Reading a nanobody's interface with FliS

The starting design is a nanobody modelled with its CDR1 and CDR3 loops lying against the helices of FliS, a flagellar protein from Comamonadaceae. Structures and outcomes here are all computed, so however reasonable an effect on binding looks, it has not been measured.

The target sequence is: MTIEIDNAATAYGRHIFDVVNGVQEAKEIRENAFAEAERWARELTRLLKGGETVSKRYLALIYQAMEILENEAPNSRHERRVMEIVDAIHLTFGLILSNKSHDDWNPQPGVPQVR

The starting nanobody is: DVQLVESGGGLVQAGGSLRLSCAASGFMFQYTAMYWGRQAPGKGREWVSGINYNGGETAYASSVKGRFTISRDNAKNTLYLQMNNLKPEDTALYYCVKGGLPRIDLDKALRRYHYWGQGTQVTVSS

Structure prediction before any mutation:
């Protein structure tokens, strides 16, 4: 079980930093890498739902990825897409900290808004 | 799905107080830095205050420090701004702003990619 969590966290981190490298170095959005990262994010949060934990090192790397992407967004012609990716990583970060999976995510309903 | 709904604005005499609220939904509020910004008539937007995800770190623009207090209630997904000793210069549309990260970063407080509410009007009369 712990090895399975470590493998999922490592795979998530690897693909997320592939996305980071694309934005920072190549000025591109590596959508396939992000899709893989999201697949591993769902597996990771599913595995952690039972109250298991991840190393702080993985949490620090995820936070660093969000910081780098947020810093790069104003310099990217894909600024909106970069920030959407940051928001997705942020959700995964919060789910990990809450021991919830992506299937449990139910955005807190606000008061209905007039469009 | 991010929604930010400000309330609590109004007309108040100079020296008075108001408490603004911002109801937030559609994101992990308890892991998100939040800000208040404002825009006075004929002027650009400026940041007013920021608070990190758990309330343990706060920051204030020099013009409001000592008079305004930012706070949050993560159980209610609500951000607050207590405004005391209001001055005519405080007249503005006040916005709730969702950050992108758990900790405040004032260089990013007003960035256009942050989510902004509709605003609540505060008018301070002489």
């Amino acid at each position: 079980m712990t090895i399975e969590i470590d493998n999922a966290a490592t795979a998530y981190g690897r693909h997320i930093f592939d996305v980071v490298n694309g934005v920072q170095e190549a000025k591109e959005i590596r959508e396939n890498a992000f899709a893989e990262a999201e697949r591993w994010a769902r597996e990771l949060t599913r595995l952690l739902k039972g109250g298991e934990t991840v190393s702080k090192r993985y949490l620090a790397l995820i936070y660093q990825a969000m910081e780098i992407l947020e810093n790069e967004a104003p310099n990217s012609r894909h600024e909106r897409r970069v920030m959407e990716i940051v928001d997705a990583i942020h959700l995964t970060f919060g789910l990990i900290l809450s021991n919830k999976s992506h299937d449990d995510w139910n955005p807190q309903p606000g008061v209905p808004q007039v469009r | 799905d991010v929604q930010l709904v400000e309330s609590g604005g109004g007309l108040v005499q100079a020296g008075g107080s108001l408490r603004l609220s911002c109801a937030a939904s559609g994101f992990m509020f308890q892991y998100t830095a939040m800000y208040w910004g404002r825009q006075a008539p004929g002027k650009g937007r400026e940041w007013v205050s920021g608070i990190n995800y758990n309330g343990g770190e706060t920051a204030y623009a020099s013009s409001v420090k000592g008079r305004f207090t930012i706070s949050r209630d993560n159980a209610k997904n609500t951000l607050y701004l207590q405004m005391n000793n209001l001055k005519p210069e405080d007249t503005a549309l006040y916005y709730c702003v969702k950050g992108g990260l758990p900790r405040i970063d004032l260089d990013k407080a007003l960035r256009r990619y942050h989510y902004w509410g509709q605003g609540t009007q505060v008018t301070v009369s002489s």

Residues are numbered sequentially along each chain, without an antibody numbering scheme. The binder's CDR1 sits by the target's H90, G94 and L97, while CDR3 spans the target's Y63, E70, M83 and D87. Each design is made from the best one so far, called the reference, and compared with it. Replacements are always in the binder.

T32→Q changes a CDR1 threonine that rests against the target's H90. Is this design predicted to bind more tightly than the reference? No, less tightly, and its placement on the target becomes uncertain. Glutamine is longer and more flexible than threonine, and may not fit so close to the histidine ring.

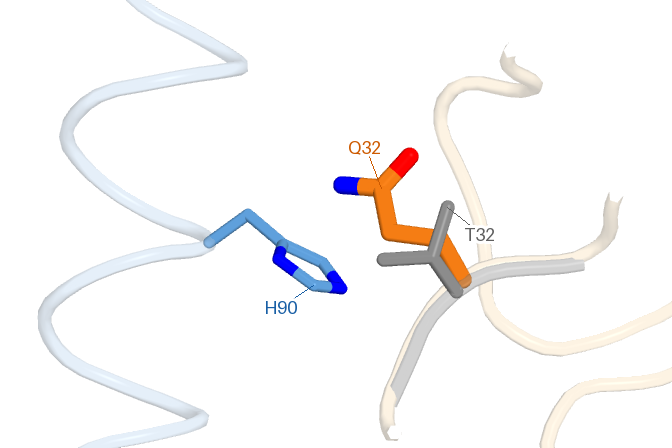
T32→Q beside the target's H90, with the old side chain in gray, the new one in orange and target residues in blue. The close-ups each come from a single predicted structure, whose polar contacts are dashed; the text counts only contacts that most of the models share.

Next door, Y31 lies against the target's G94 and L97 and makes a backbone hydrogen bond to H90. How would Y31→K be expected to change the interaction? It would weaken it greatly, leaving no reliable binding position. Glycine leaves an open patch on a helix that a flat ring can cover, and a charged, flexible lysine is probably a poor substitute.

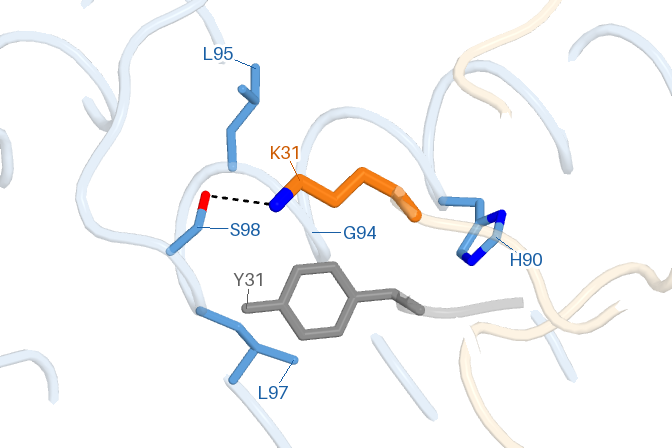
Y31→K near the target's H90, G94 and L97.

R103→Y + Y113→W + Y115→K alters CDR3. R103 grazes the target's Y63, Y113 rests on its E70, P74 and M83, and Y115 hydrogen-bonds to its D87. Should this count as a predicted gain of binding? No, it is a large loss, with no settled arrangement. Tryptophan may be too bulky for the tyrosine's place, but the replacements cannot be judged separately.

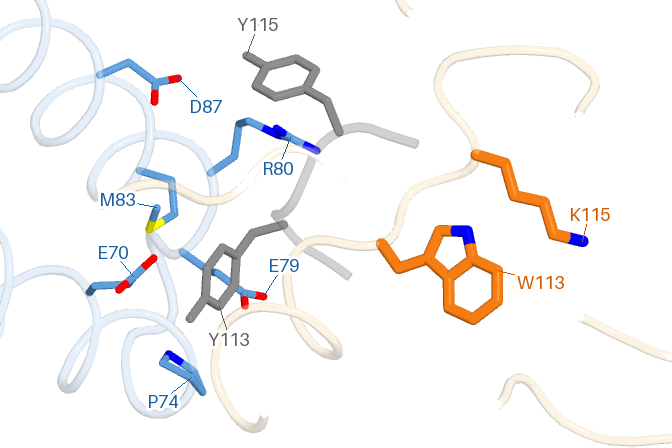
Y113→W + Y115→K overlaid on the reference's pose, near the target's E70, P74, M83 and D87.

In T32→E + L101→V + P102→F, the threonine beside the target's H90 changes along with two CDR3 residues: L101, which lies across the target's M66, E67 and E70, and P102, which meets its Y63. Does the modelled association weaken or strengthen? It weakens sharply, and the docking is unclear. Valine shortens the leucine's reach and glutamate brings charge near the target's acidic D87, so either could contribute, as could the bulky phenylalanine.

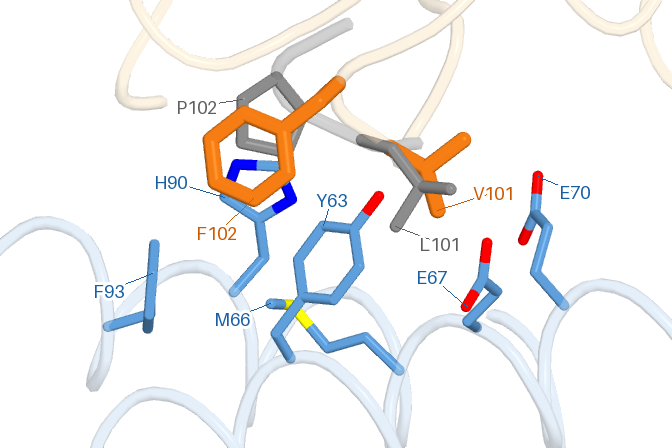
L101→V + P102→F among the target's Y63, M66, E67, E70 and F93.

P102→V changes only the proline against the target's Y63. What is the predicted consequence for binding? Binding is reduced. Valine still touches Y63, and the binder's L101 now does too, so the contacts do not explain the loss. Possibly valine gives up proline's restraint on the loop without reaching anything new itself.

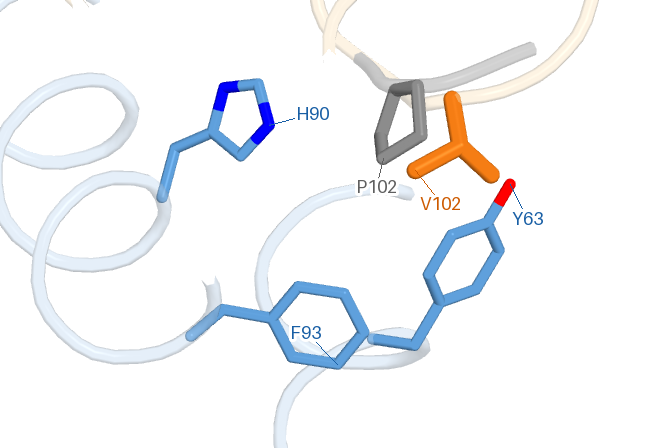
P102→V with the target's Y63, H90 and F93.

F27→M + Y31→H + G100→L involves both loops. In CDR1, F27 brushes the target's W105 and Y31 covers its G94 and L97; in CDR3, G100 makes a backbone hydrogen bond to its H90. Would the modelled grip tighten or loosen? It would loosen greatly, with no dependable fit. Leucine may crowd the glycine's space and histidine offers less nonpolar surface than tyrosine, though neither is tested alone here.

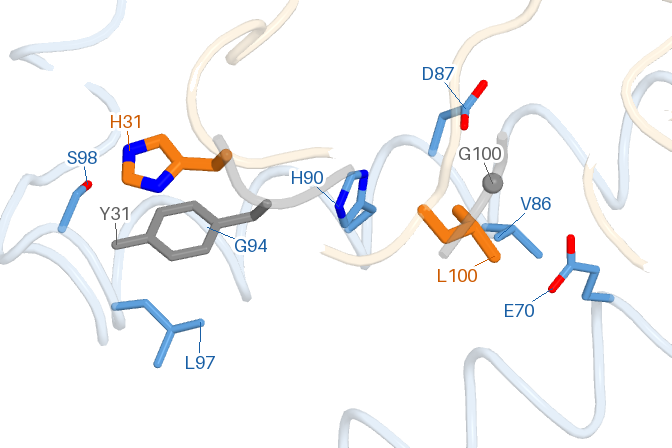
G100→L + Y31→H near the target's E70, H90, G94 and L97.

G26→L + Y31→F + L101→F enlarges a CDR1 glycine that skims the target's W105, P107 and Q108. It also removes the hydroxyl from the ring over the target's G94 and L97, and replaces the leucine on its M66, E67 and E70. Is tighter binding predicted? No, binding is far weaker and the orientation is unresolved. Added bulk at 26 or 101 may interfere, so this says little about phenylalanine at 31.

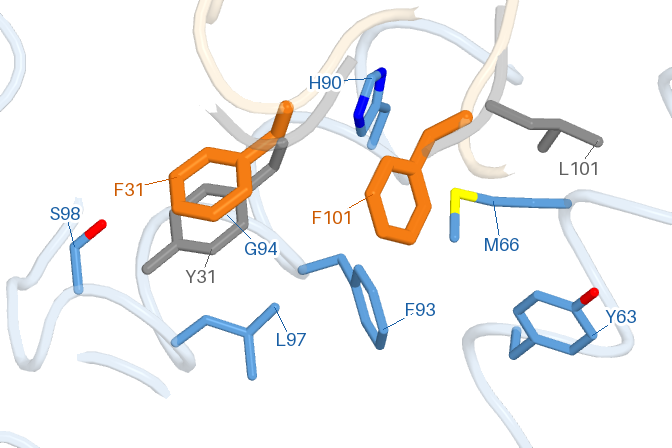
L101→F + Y31→F with the target's Y63, M66, G94 and L97.

Y31→D puts a short acid in place of the ring over the target's G94 and L97. How would the computed interaction change? It would weaken severely, and the binder finds no clear seat. With both lysine and aspartate faring badly, this nonpolar patch seems to suit neither charge.

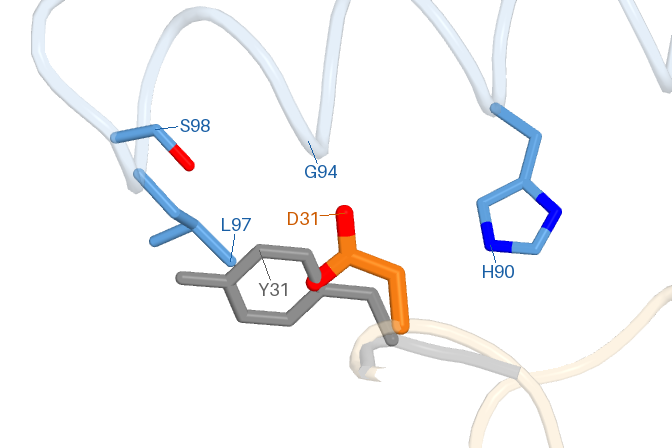
Y31→D superimposed on the reference's pose, by the target's H90, G94 and L97.

T32→K gives the position against the target's H90 a positive charge. Is this a predicted gain of binding? No, it is a heavy loss, and no placement is trustworthy. The target's D87 is nearby, but lysine, like glutamine, is probably too long for a spot that accommodates threonine.

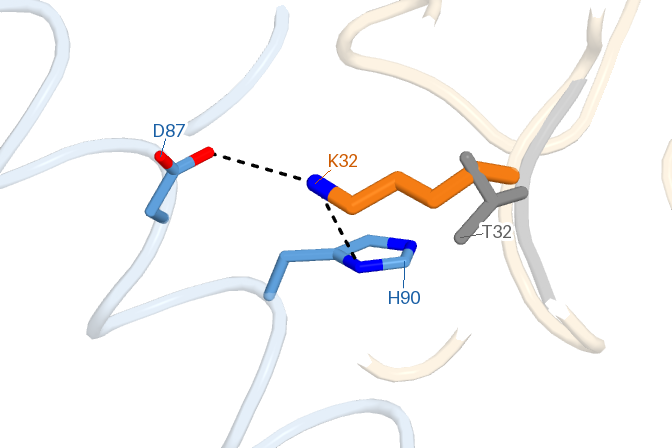
T32→K near the target's D87 and H90.

F27→W + G100→S + Y115→I enlarges the ring brushing the target's W105, adds a side chain to the glycine bonded to its H90, and replaces the tyrosine bonded to its D87. Does this weaken or strengthen the predicted association? It strengthens it, and the design becomes the reference, with all three replacements carried forward.

W27 still only grazes the target's W105, and I115 has no lasting contact. S100 hydrogen-bonds to the target's E70 in place of the earlier bond to H90, and the binder's Y31 gains a hydrogen bond to the target's S98. A small hydroxyl donor suits a glutamate, but no single replacement can be credited.

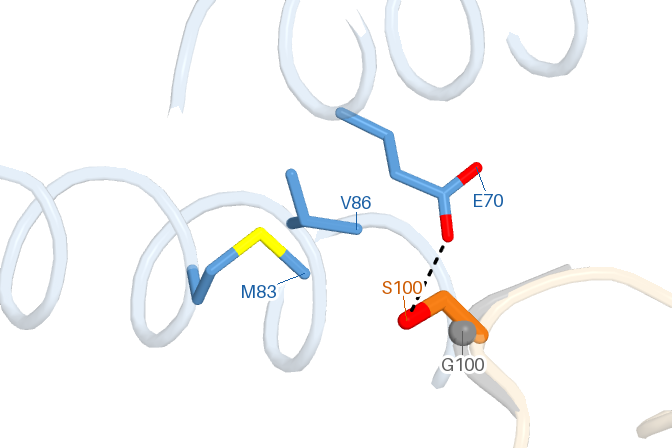
G100→S with the target's E70, M83 and V86.

Y31→H now changes a tyrosine that bonds to the target's H90 and S98 while covering its G94 and L97. What is the expected effect on binding? It is much reduced, with the binder's position in doubt. A ring alone is apparently insufficient: histidine is smaller and more polar, and may neither cover the patch nor reach S98.

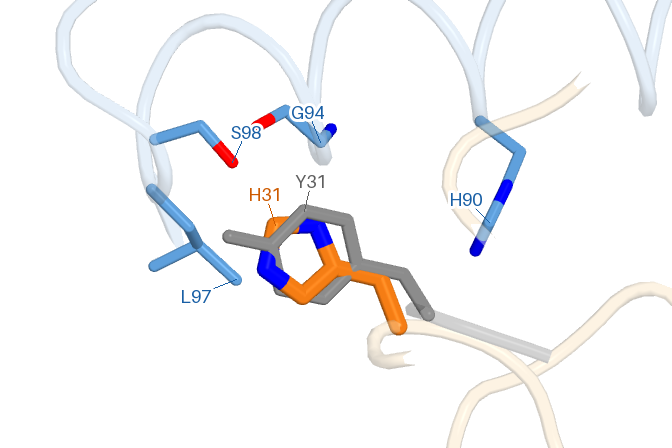
Y31→H beside the target's H90, G94, L97 and S98.

Consider G26→L + P102→T + Y113→F. In this reference, G26 shares a backbone hydrogen bond with the target's P107, P102 meets its Y63, and Y113 lies on its E70, P74, E79 and M83. Would the predicted grip tighten or loosen? It would loosen considerably, leaving no well-defined complex. Losing glycine's flexibility could disturb the backbone bond, and threonine branches like the earlier valine, but the causes remain entangled.

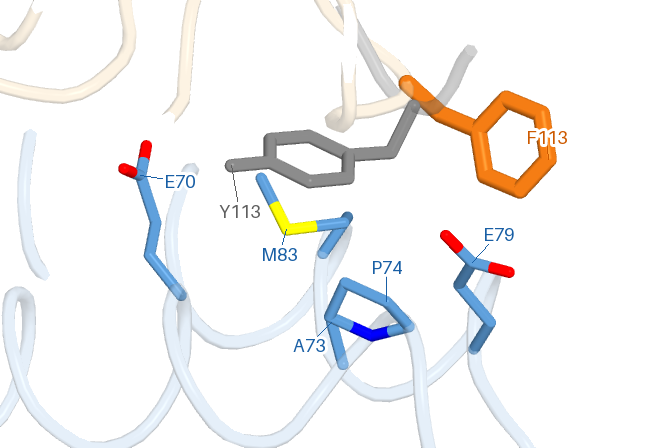
Y113→F near the target's E70, P74, E79 and M83.

K98→Y + R103→L + K108→H replaces three basic CDR3 residues. K98 forms a salt bridge with the target's D87, R103 brushes its Y63, and K108 pairs with its E70 and hydrogen-bonds to its N71. Is this design expected to bind more tightly? No, far less tightly, and its docking is uncertain. Tyrosine and a mostly neutral histidine are unlikely to preserve those salt bridges, a plausible cause on so acidic a surface.

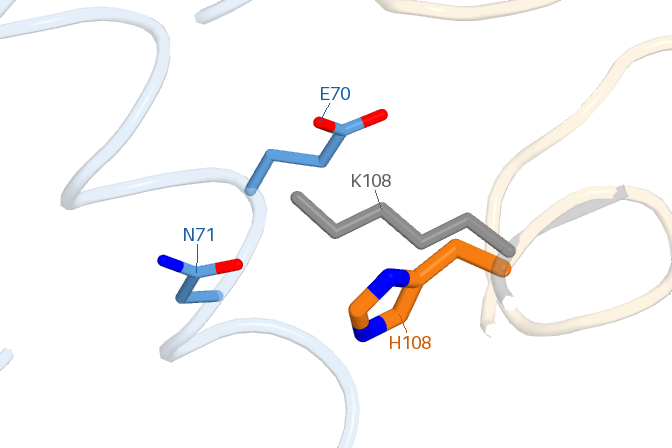
K108→H laid over the reference's pose, next to the target's E70 and N71.

S100→R + P102→K + R103→K puts basic side chains at the serine bonded to the target's E70 and the proline on its Y63, and swaps the arginine grazing Y63 for lysine. How would the modelled interaction change? It would weaken greatly, with no convincing arrangement. Positive charge is evidently not enough; arginine may overfill the serine's place, and lysine may suit the aromatic surroundings poorly.

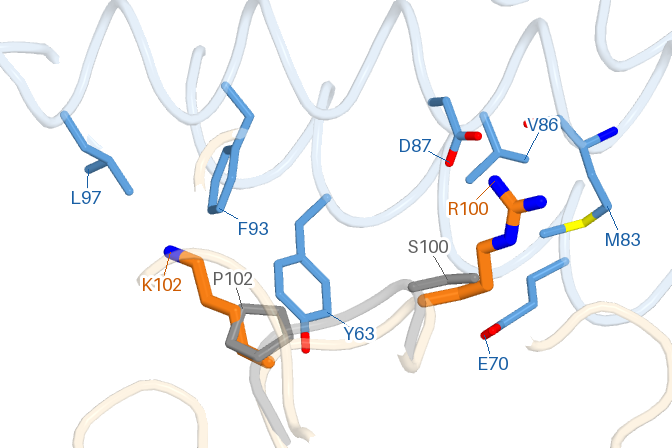
S100→R + P102→K overlaid on the reference's pose, among the target's Y63, E70, D87 and F93.

Y31→V + L101→I + Y113→S changes the residues covering the target's G94 and L97, its M66, E67 and E70, and its P74 and M83, respectively. Should a gain of binding be expected? No, a large loss, with no secure placement. Removing both rings probably sacrifices much contact surface, and isoleucine's own effect is hidden.

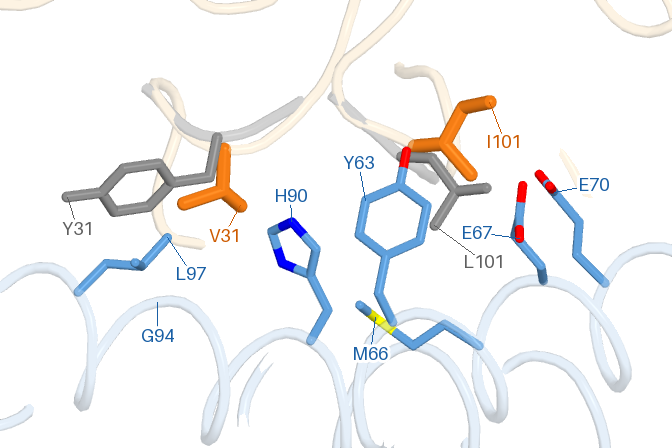
Y31→V + L101→I superimposed on the reference's pose, near the target's M66, E70, G94 and L97.

Y113→F removes just the hydroxyl from the ring on the target's E70, P74, E79 and M83. Does the computed association weaken or strengthen? It weakens sharply, and the binding position becomes unreliable. The reference shows no hydrogen bond from this hydroxyl to the target, so its contacts leave the loss unexplained, although a polar tip may suit the neighboring glutamates.

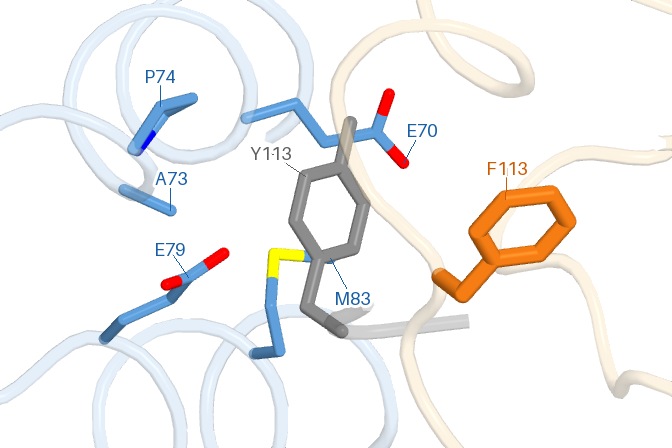
Y113→F with the target's E70, A73, P74, E79 and M83.

P102→L puts a longer nonpolar side chain at the proline against the target's Y63. What is the predicted consequence? Binding is enhanced, and this design becomes the reference. L102 keeps the contact with Y63, adds a backbone hydrogen bond to it and reaches the target's F93. Unlike proline, leucine has a backbone NH to donate. So does valine, which suggests that leucine's reach and shape make the difference.

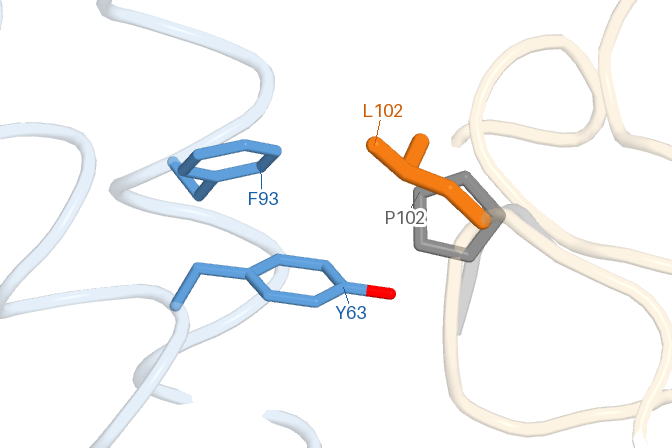
P102→L beside the target's Y63 and F93.

The best design overall carries F27→W + G100→S + P102→L + Y115→I. It is predicted to bind far better than the start, with moderate confidence in the modelled interface.

Its sequence is: DVQLVESGGGLVQAGGSLRLSCAASGWMFQYTAMYWGRQAPGKGREWVSGINYNGGETAYASSVKGRFTISRDNAKNTLYLQMNNLKPEDTALYYCVKGSLLRIDLDKALRRYHIWGQGTQVTVSS

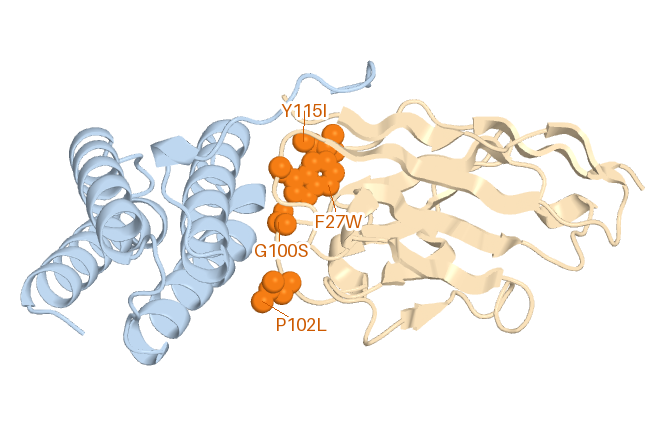
The final complex, with the target in pale blue, the binder in pale orange and side chains that differ from the start as orange spheres.

Against this target, the predictions favor nonpolar coverage beside well-placed polar partners. In CDR1, they favor tyrosine at 31 over the target's G94 and L97, and compact threonine at 32 against its H90. M28, never varied, adds contact with the target's L91, G94, L95 and W105. In CDR3, they favor leucine at 102 for the target's Y63 and F93, with L101 alongside, and tyrosine at 113, which in the final model rests on the target's M83 and hydrogen-bonds to its E70. The binder's K98, K108 and R112 pair with the target's D87, E70 and E79, and S100 also bonds to E70, though none of these is tested alone.

The predictions argue against charged residues or histidine at 31, long polar side chains at 32, valine at 102 and loss of the hydroxyl at 113. Bulk at 26 or 100 and removal of the salt-bridging lysines also look unfavorable, but that evidence comes only from combined replacements.